Q: The target is an acyl carrier protein from Bacteroidota, with this sequence: MEIKEFIEKFAEIFDETDASTLTPETKFREIDEWSSISALGVIALADEEFDVELSGSELRQVNTIQELYNLISSK

The starting binder is a nanobody, numbered sequentially along its chain: QVQLVESGGGLVQAGGSLRLSCAASGSISSYVTMGWYRQAPGKQRELVAVIILGFIKRYADSVEGRSTISSDNAKNTVYLQLSSLKPEDTAVYYCNAKAPADLESLRLVGYWGQGTQVTVSS

In silico complex, binder last:
């Protein structure tokens, strides 16, 4: 999967945030809509879309959408 | 104790429709994901459809356009509507719910129903 497609799927975690406002350099925790539930959404996305087990501790080690994409892709 | 009970399976002719139901023992709003998987004889269990965070809907390519997942929070039930059924849709369909194991790791743990058989004849 290319990062552009990843960004589109990532944005679906949010109700109000559109993929067009996001770039690989976006710090995902700084998205206005980001909440404690968003982390669960990211973990669920990794599990259901990529068949990847992502932990909360792994998620805390990355900050940008590019870093998140790289982490999930390396697993 | 999480309990998931599937119903609505059965024998149907190709081109037909079925609605599967999954009744949960607790509030379905408390799960990160709820959805449906299926397993045909000799094959691995595969995703059919899932609701993430109560609103994000995902479908396997093999059923996209022919399936609809929905929920009724008042009845603590998730539904899968299958239409234009094909013999290759024959499988046991399992309800699945996932929640974090603990608040620190947030690792998702899955709970499974017993399954309901769907058989599509040609």
């Amino acid at each position: 999967m290319e990062i552009k497609e990843f960004i589109e799927k990532f944005a679906e975690i949010f109700d109000e945030t559109d993929a067009s406002t996001l770039t690989p350099e976006t710090k995902f925790r700084e998205i206005d809509e980001w909440s404690s539930i968003s982390a669960l959404g990211v973990i669920a996305l990794a599990d259901e879309e990529f068949d990847v087990e992502l932990s909360g501790s792994e998620l805390r080690q990355v900050n940008t959408i590019q870093e998140l994409y790289n982490l999930i892709s390396s697993k | 104790q999480v309990q998931l009970v599937e119903s609505g399976g059965g024998l149907v002719q190709a081109g037909g429709s079925l609605r599967l139901s999954c009744a949960a023992s607790g509030s379905i709003s408390s799960y990160v994901t709820m959805g449906w998987y299926r397993q045909a004889p000799g094959k691995q269990r595969e995703l059919v459809a899932v609701i993430i965070l109560g609103f994000i809907k995902r479908y396997a390519d093999s059923v996209e356009g022919r399936s609809t997942i929905s929920s009724d929070n008042a009845k603590n039930t998730v539904y899968l509507q299958l239409s234009s059924l094909k013999p290759e849709d024959t499988a046991v369909y399992y309800c699945n719910a996932k929640a974090p194991a603990d608040l620190e790791s947030l690792r998702l743990v899955g709970y499974w129903g017993q399954g309901t058989q769907v058989t599509v004849s040609s």

A: Nothing here has been measured; all structures and effects on binding are a model's predictions.

Q: Might the F55W+R107I candidate be expected to bind more poorly than the starting nanobody?

A: No, it should bind better, and it becomes the template for further swaps. In CDR2, W55 grazes the target's E12 and I13, much as phenylalanine did. In CDR3, I107 gives up arginine's salt bridge to the target's E53 but rests against both E53 and S55. That salt bridge seems dispensable, though neither swap can be credited alone.

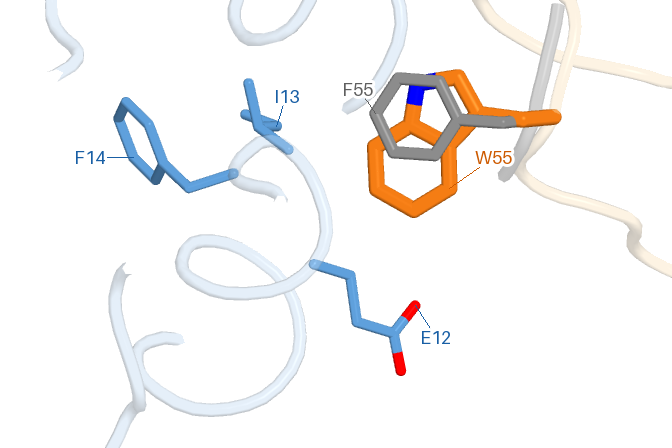
F55W beside the target's E12, I13 and F14, with the old side chain gray, the new one orange and target residues blue. Here and below, any dashes link polar atoms that lie close in one sampled model; the description keeps to bonds found in a majority of the models.

Q: With I56R, would the binder hold the target more firmly?

A: No, less firmly by prediction, so the template stays. I56, in CDR2, lies against the target's E12 and I13. Arginine forms salt bridges with E12 and E49, but loses I13 and brings its positive charge near the target's K9. The binder's S105 also loses its backbone hydrogen bond to the target's G56. A nonpolar contact may be worth more here than added charge pairs.

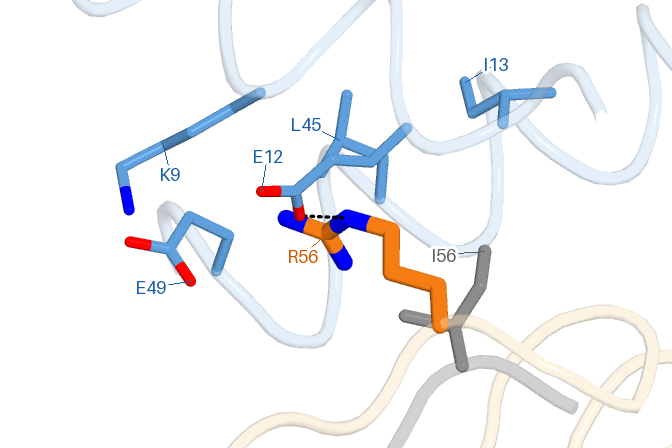
I56R with the target's K9, E12, I13, L45 and E49.

Q: Is L106M deleterious to binding?

A: No, it is predicted to be advantageous, and it joins the template. In CDR3, leucine meets the target's L40, I43 and G56. Methionine keeps L40 and G56 and reaches A39, though I43 drops out in this model. Its longer, flexible chain plausibly fits further along this greasy helical surface.

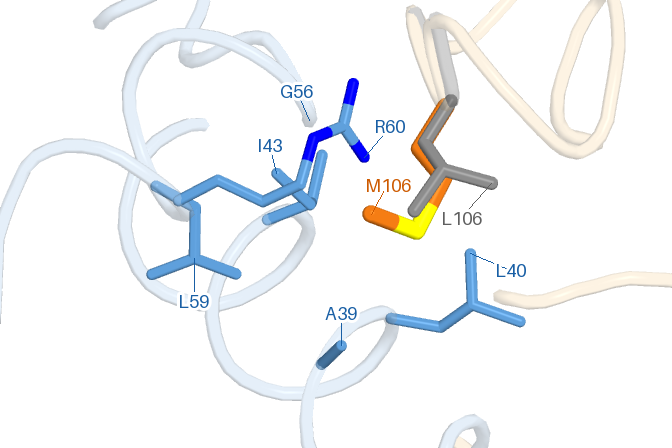
L106M among the target's A39, L40, I43, G56, L59 and R60.

Q: Is L103M predicted to make the better binder?

A: Yes, predicted better, and it is carried forward. Leucine at this CDR3 position has no consistent hold on the target, whereas methionine settles against L40. The binder's V32, P100 and M106 already gather around that target residue, so the extra reach probably helps bury it.

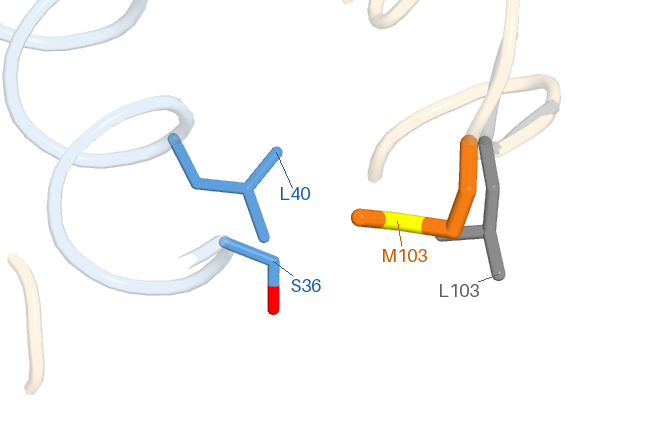
L103M near the target's S36 and L40.

Q: L53D+I56L: good idea or bad idea for binding?

A: Bad idea; predicted binding drops sharply, and the template is unchanged. In CDR2, L53 covers the target's I37 and G41, which aspartate only brushes. L56 keeps isoleucine's contacts with E12 and I13. Nearby, the binder's W55 gains contact with F14 but loses a hydrogen bond it makes to the E12 backbone in the template. A short, charged side chain facing a nonpolar patch is the likelier culprit, but the swaps are not separated.

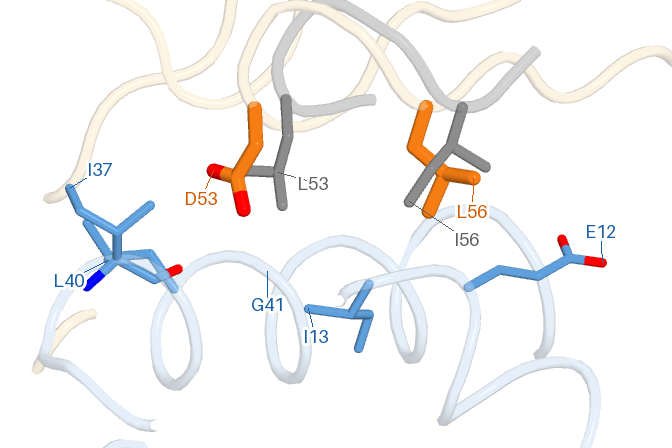
L53D+I56L with the target's E12, I13, I37, L40 and G41.

Q: Might M106L be expected to bind more poorly?

A: Yes, poorer binding is expected, so methionine stays. In the current template, M106 touches the target's A39, L40, I43 and G56. Going back to leucine forfeits A39, and the binder's M103 comes away from L40. This supports the idea that methionine's reach matters.

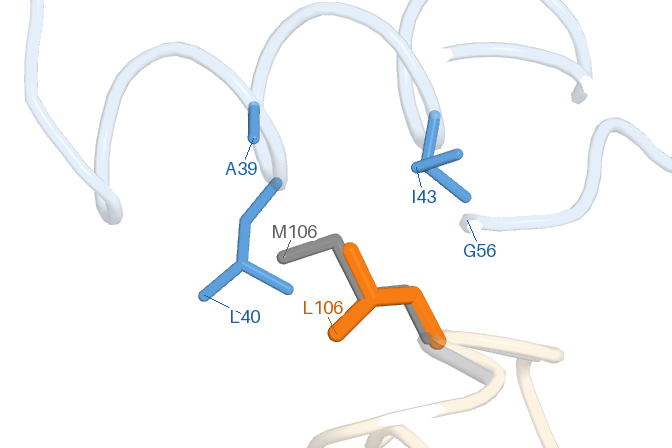
M106L against the target's A39, L40, I43 and G56.

Q: Would L53V give a firmer hold?

A: No, the modelled hold is weaker, and leucine is kept. Valine only skims the target's I37, L40 and G41, where leucine sits snugly on I37 and G41. The hydrogen bond from the binder's framework residue Y37 to the target's E48 also goes. Being nonpolar seems insufficient at position 53 without the length to span the gap.

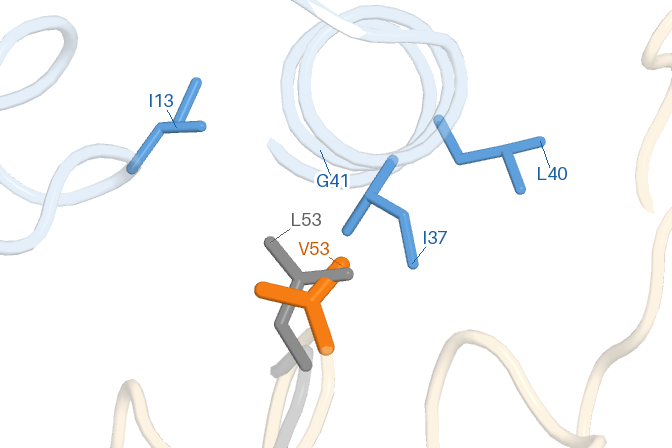
L53V with the target's I13, I37, L40 and G41.

Q: Is L108I deleterious?

A: Yes, strongly so in the prediction, and it is dropped. L108, in CDR3, nestles against the target's I43 and A44, while isoleucine retains only I43. A new contact between the binder's T33 and the target's E48 does not compensate. The two side chains are the same size, so shape is the probable cause: isoleucine branches right next to the backbone.

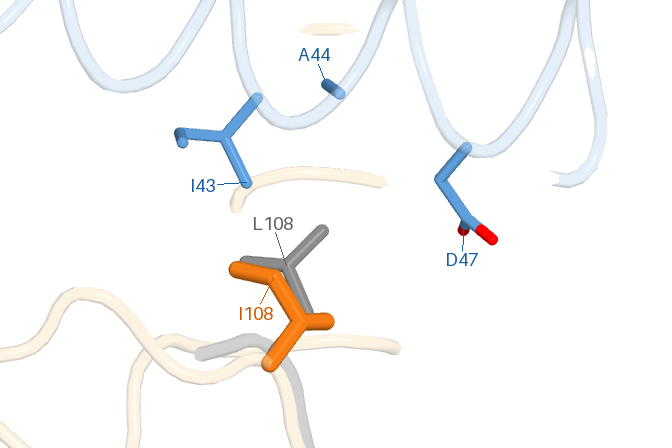
L108I beside the target's I43, A44 and D47.

Q: Is the K57T candidate predicted to be the better binder?

A: No, predicted comparable, so the template keeps lysine. Neither side chain at this CDR2 position makes lasting contact with the target. Elsewhere, the binder's Y37 lets go of E48 and its L108 leaves A44, at no evident cost, which suggests those contacts are not decisive.

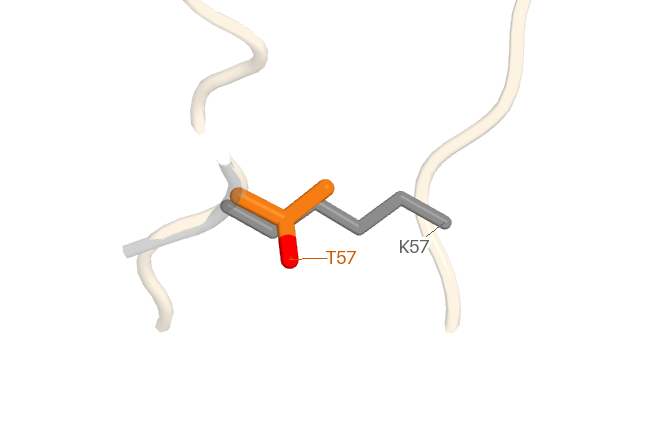
K57T, with no target residue close enough to be drawn.

Q: Is L53T+W55H a good or a bad idea?

A: A bad one; computed affinity falls, and neither swap is kept. Threonine makes only glancing contact with the target's I37 and G41. Histidine preserves tryptophan's hydrogen bond to the E12 backbone and adds one to the backbone of I13. The blame cannot be divided, but the result fits the other candidates that shorten L53.

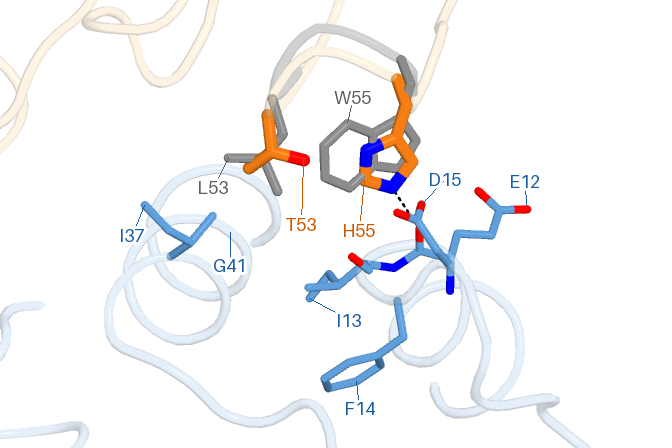
L53T+W55H with the target's E12, I13, F14, D15, I37 and G41.

Q: Might S105G be expected to weaken binding?

A: Yes, much poorer binding is expected, and serine stays. This CDR3 residue bonds backbone to backbone with the target's G56, and glycine does too. Further off, the binder's W55 trades its E12 hydrogen bond for contact with F14. The contacts do not readily explain so large a loss; glycine may make the loop too flexible.

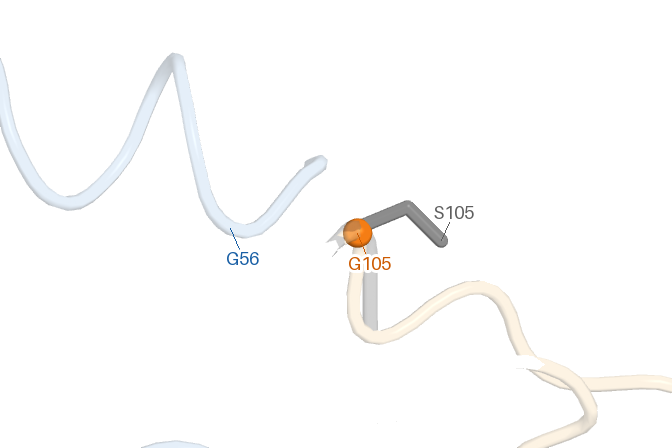
S105G next to the target's G56.

Q: Would the binder grip more firmly with M106I?

A: No, far less firmly according to the model, so the template stands. Isoleucine keeps the target's L40, I43 and G56 but misses A39. The binder's M103 also loses L40, and W55 its hydrogen bond to E12. Like leucine, isoleucine appears to lack reach, and its branch near the backbone may be a further handicap.

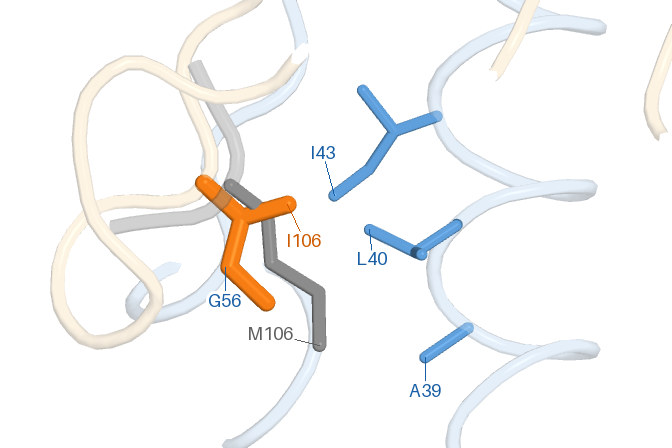
M106I among the target's A39, L40, I43 and G56.

Q: Is Y31I harmful to binding?

A: No, it is computed to help, and it enters the template. Neither tyrosine nor isoleucine at this CDR1 position engages the target consistently. The binder's L108 shifts from A44 to D47, its L53 loses I37, and its Y37 loses the bond to E48. These changes do not account for the gain, which may be indirect.

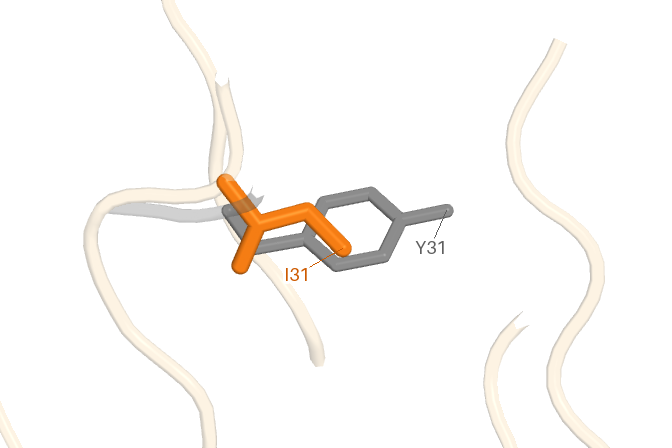
Y31I, with no target residue near enough to show.

Q: Is S105H+M106A predicted to bind better?

A: No, predicted far worse, and both swaps are discarded. H105 maintains the backbone bond to the target's G56. Alanine, however, gives up methionine's close fit against A39, L40, I43 and G56, leaving only faint contacts with I43, L54, S55 and G56. Losing that nonpolar bulk probably hurts, though histidine may contribute.

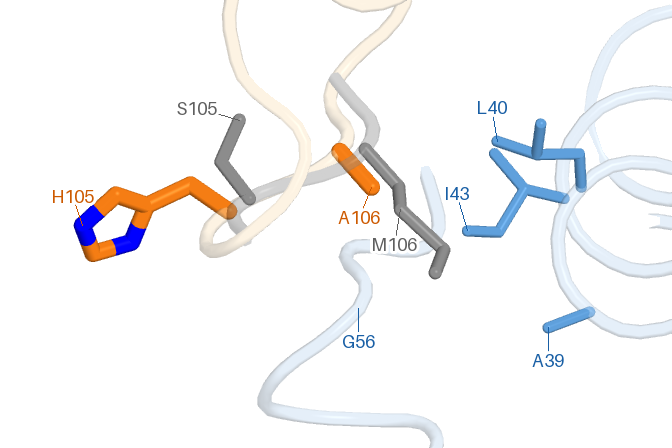
S105H+M106A with the target's A39, L40, I43 and G56.

Q: I56M+S105M: good or bad for binding?

A: Bad; predicted binding falls steeply, and the template is retained. M56 keeps the target's E12 and I13 and adds L45, while M105 keeps the backbone bond to G56. Other contacts appear, including the binder's I52 with A44, but in CDR3, I107 loses E53 and L108 loses D47. Disturbing that loop might outweigh the gains, although neither swap is isolated.

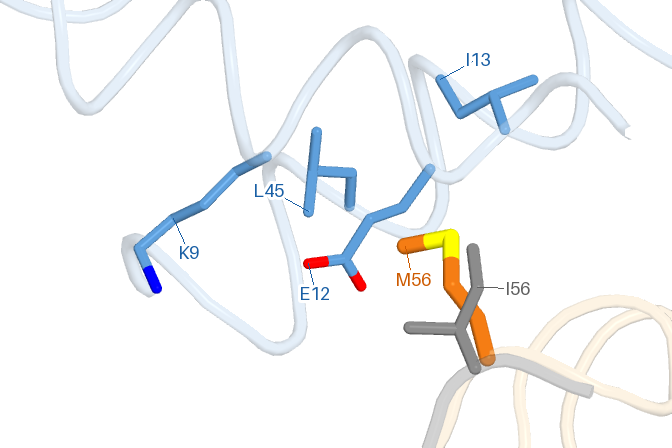
I56M with the target's K9, E12, I13 and L45.

Q: Might the L108V candidate be expected to bind more poorly?

A: Yes, much more poorly by prediction, so leucine remains. L108 now lies against the target's I43 and D47, whereas valine scarcely reaches I43, and the neighboring I107 loses E53. Valine and isoleucine both branch next to the backbone, suggesting that this site needs leucine's bulk further out.

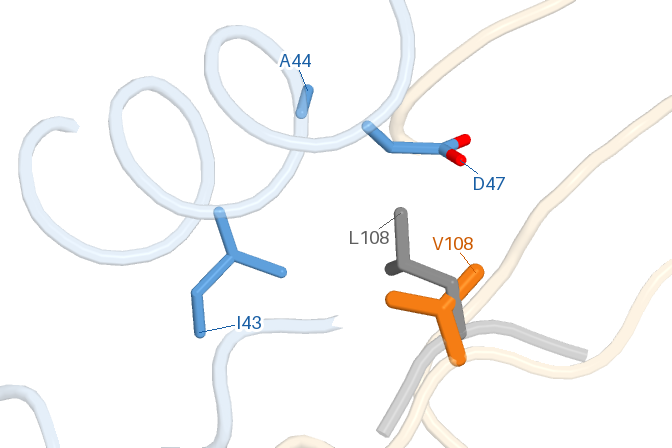
L108V beside the target's I43, A44 and D47.

Q: Which design is best overall?

A: The template carrying Y31I+F55W+L103M+L106M+R107I. It is predicted to bind far better than the starting nanobody, with a confidently modelled interface. Its sequence is: QVQLVESGGGLVQAGGSLRLSCAASGSISSIVTMGWYRQAPGKQRELVAVIILGWIKRYADSVEGRSTISSDNAKNTVYLQLSSLKPEDTAVYYCNAKAPADMESMILVGYWGQGTQVTVSS

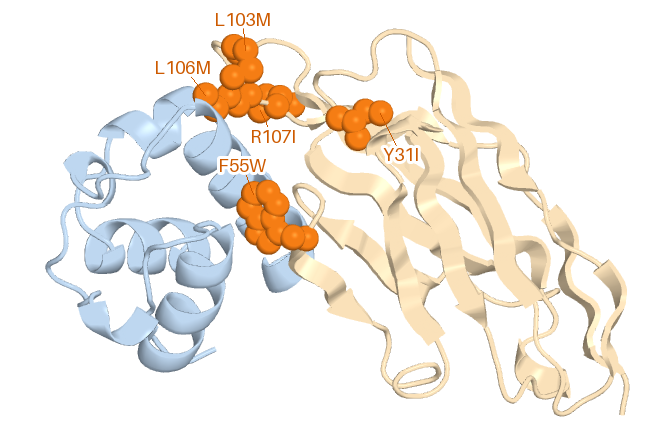
The final complex, with the target pale blue, the binder pale orange and side chains that differ from the start as orange spheres.

Q: What does this target want from a binder?

A: The predictions favor close nonpolar cover of the target's helix from A39 to A44. The binder's V32, P100, M103 and M106 surround L40, with methionine preferred over leucine at both 103 and 106. Leucine suits position 108, against I43 and D47, and position 53, over G41. I56 covers the target's E12 and I13, while W55, bonded to the E12 backbone, and I107, against E53 and S55, are favored as a pair.

Polar contacts frame this patch. The binder's K98 pairs with D47 and E48, R58 pairs with E12 and E49, and the S105 backbone bonds to G56. None of the swaps tests those two charged binder residues, and every candidate that replaces S105 fares much worse, although only glycine is tried alone.

The predictions argue against shorter side chains at binder positions 53 and 106, branching next to the backbone at 106 and 108, glycine at 105, and arginine at 56, close to the target's K9.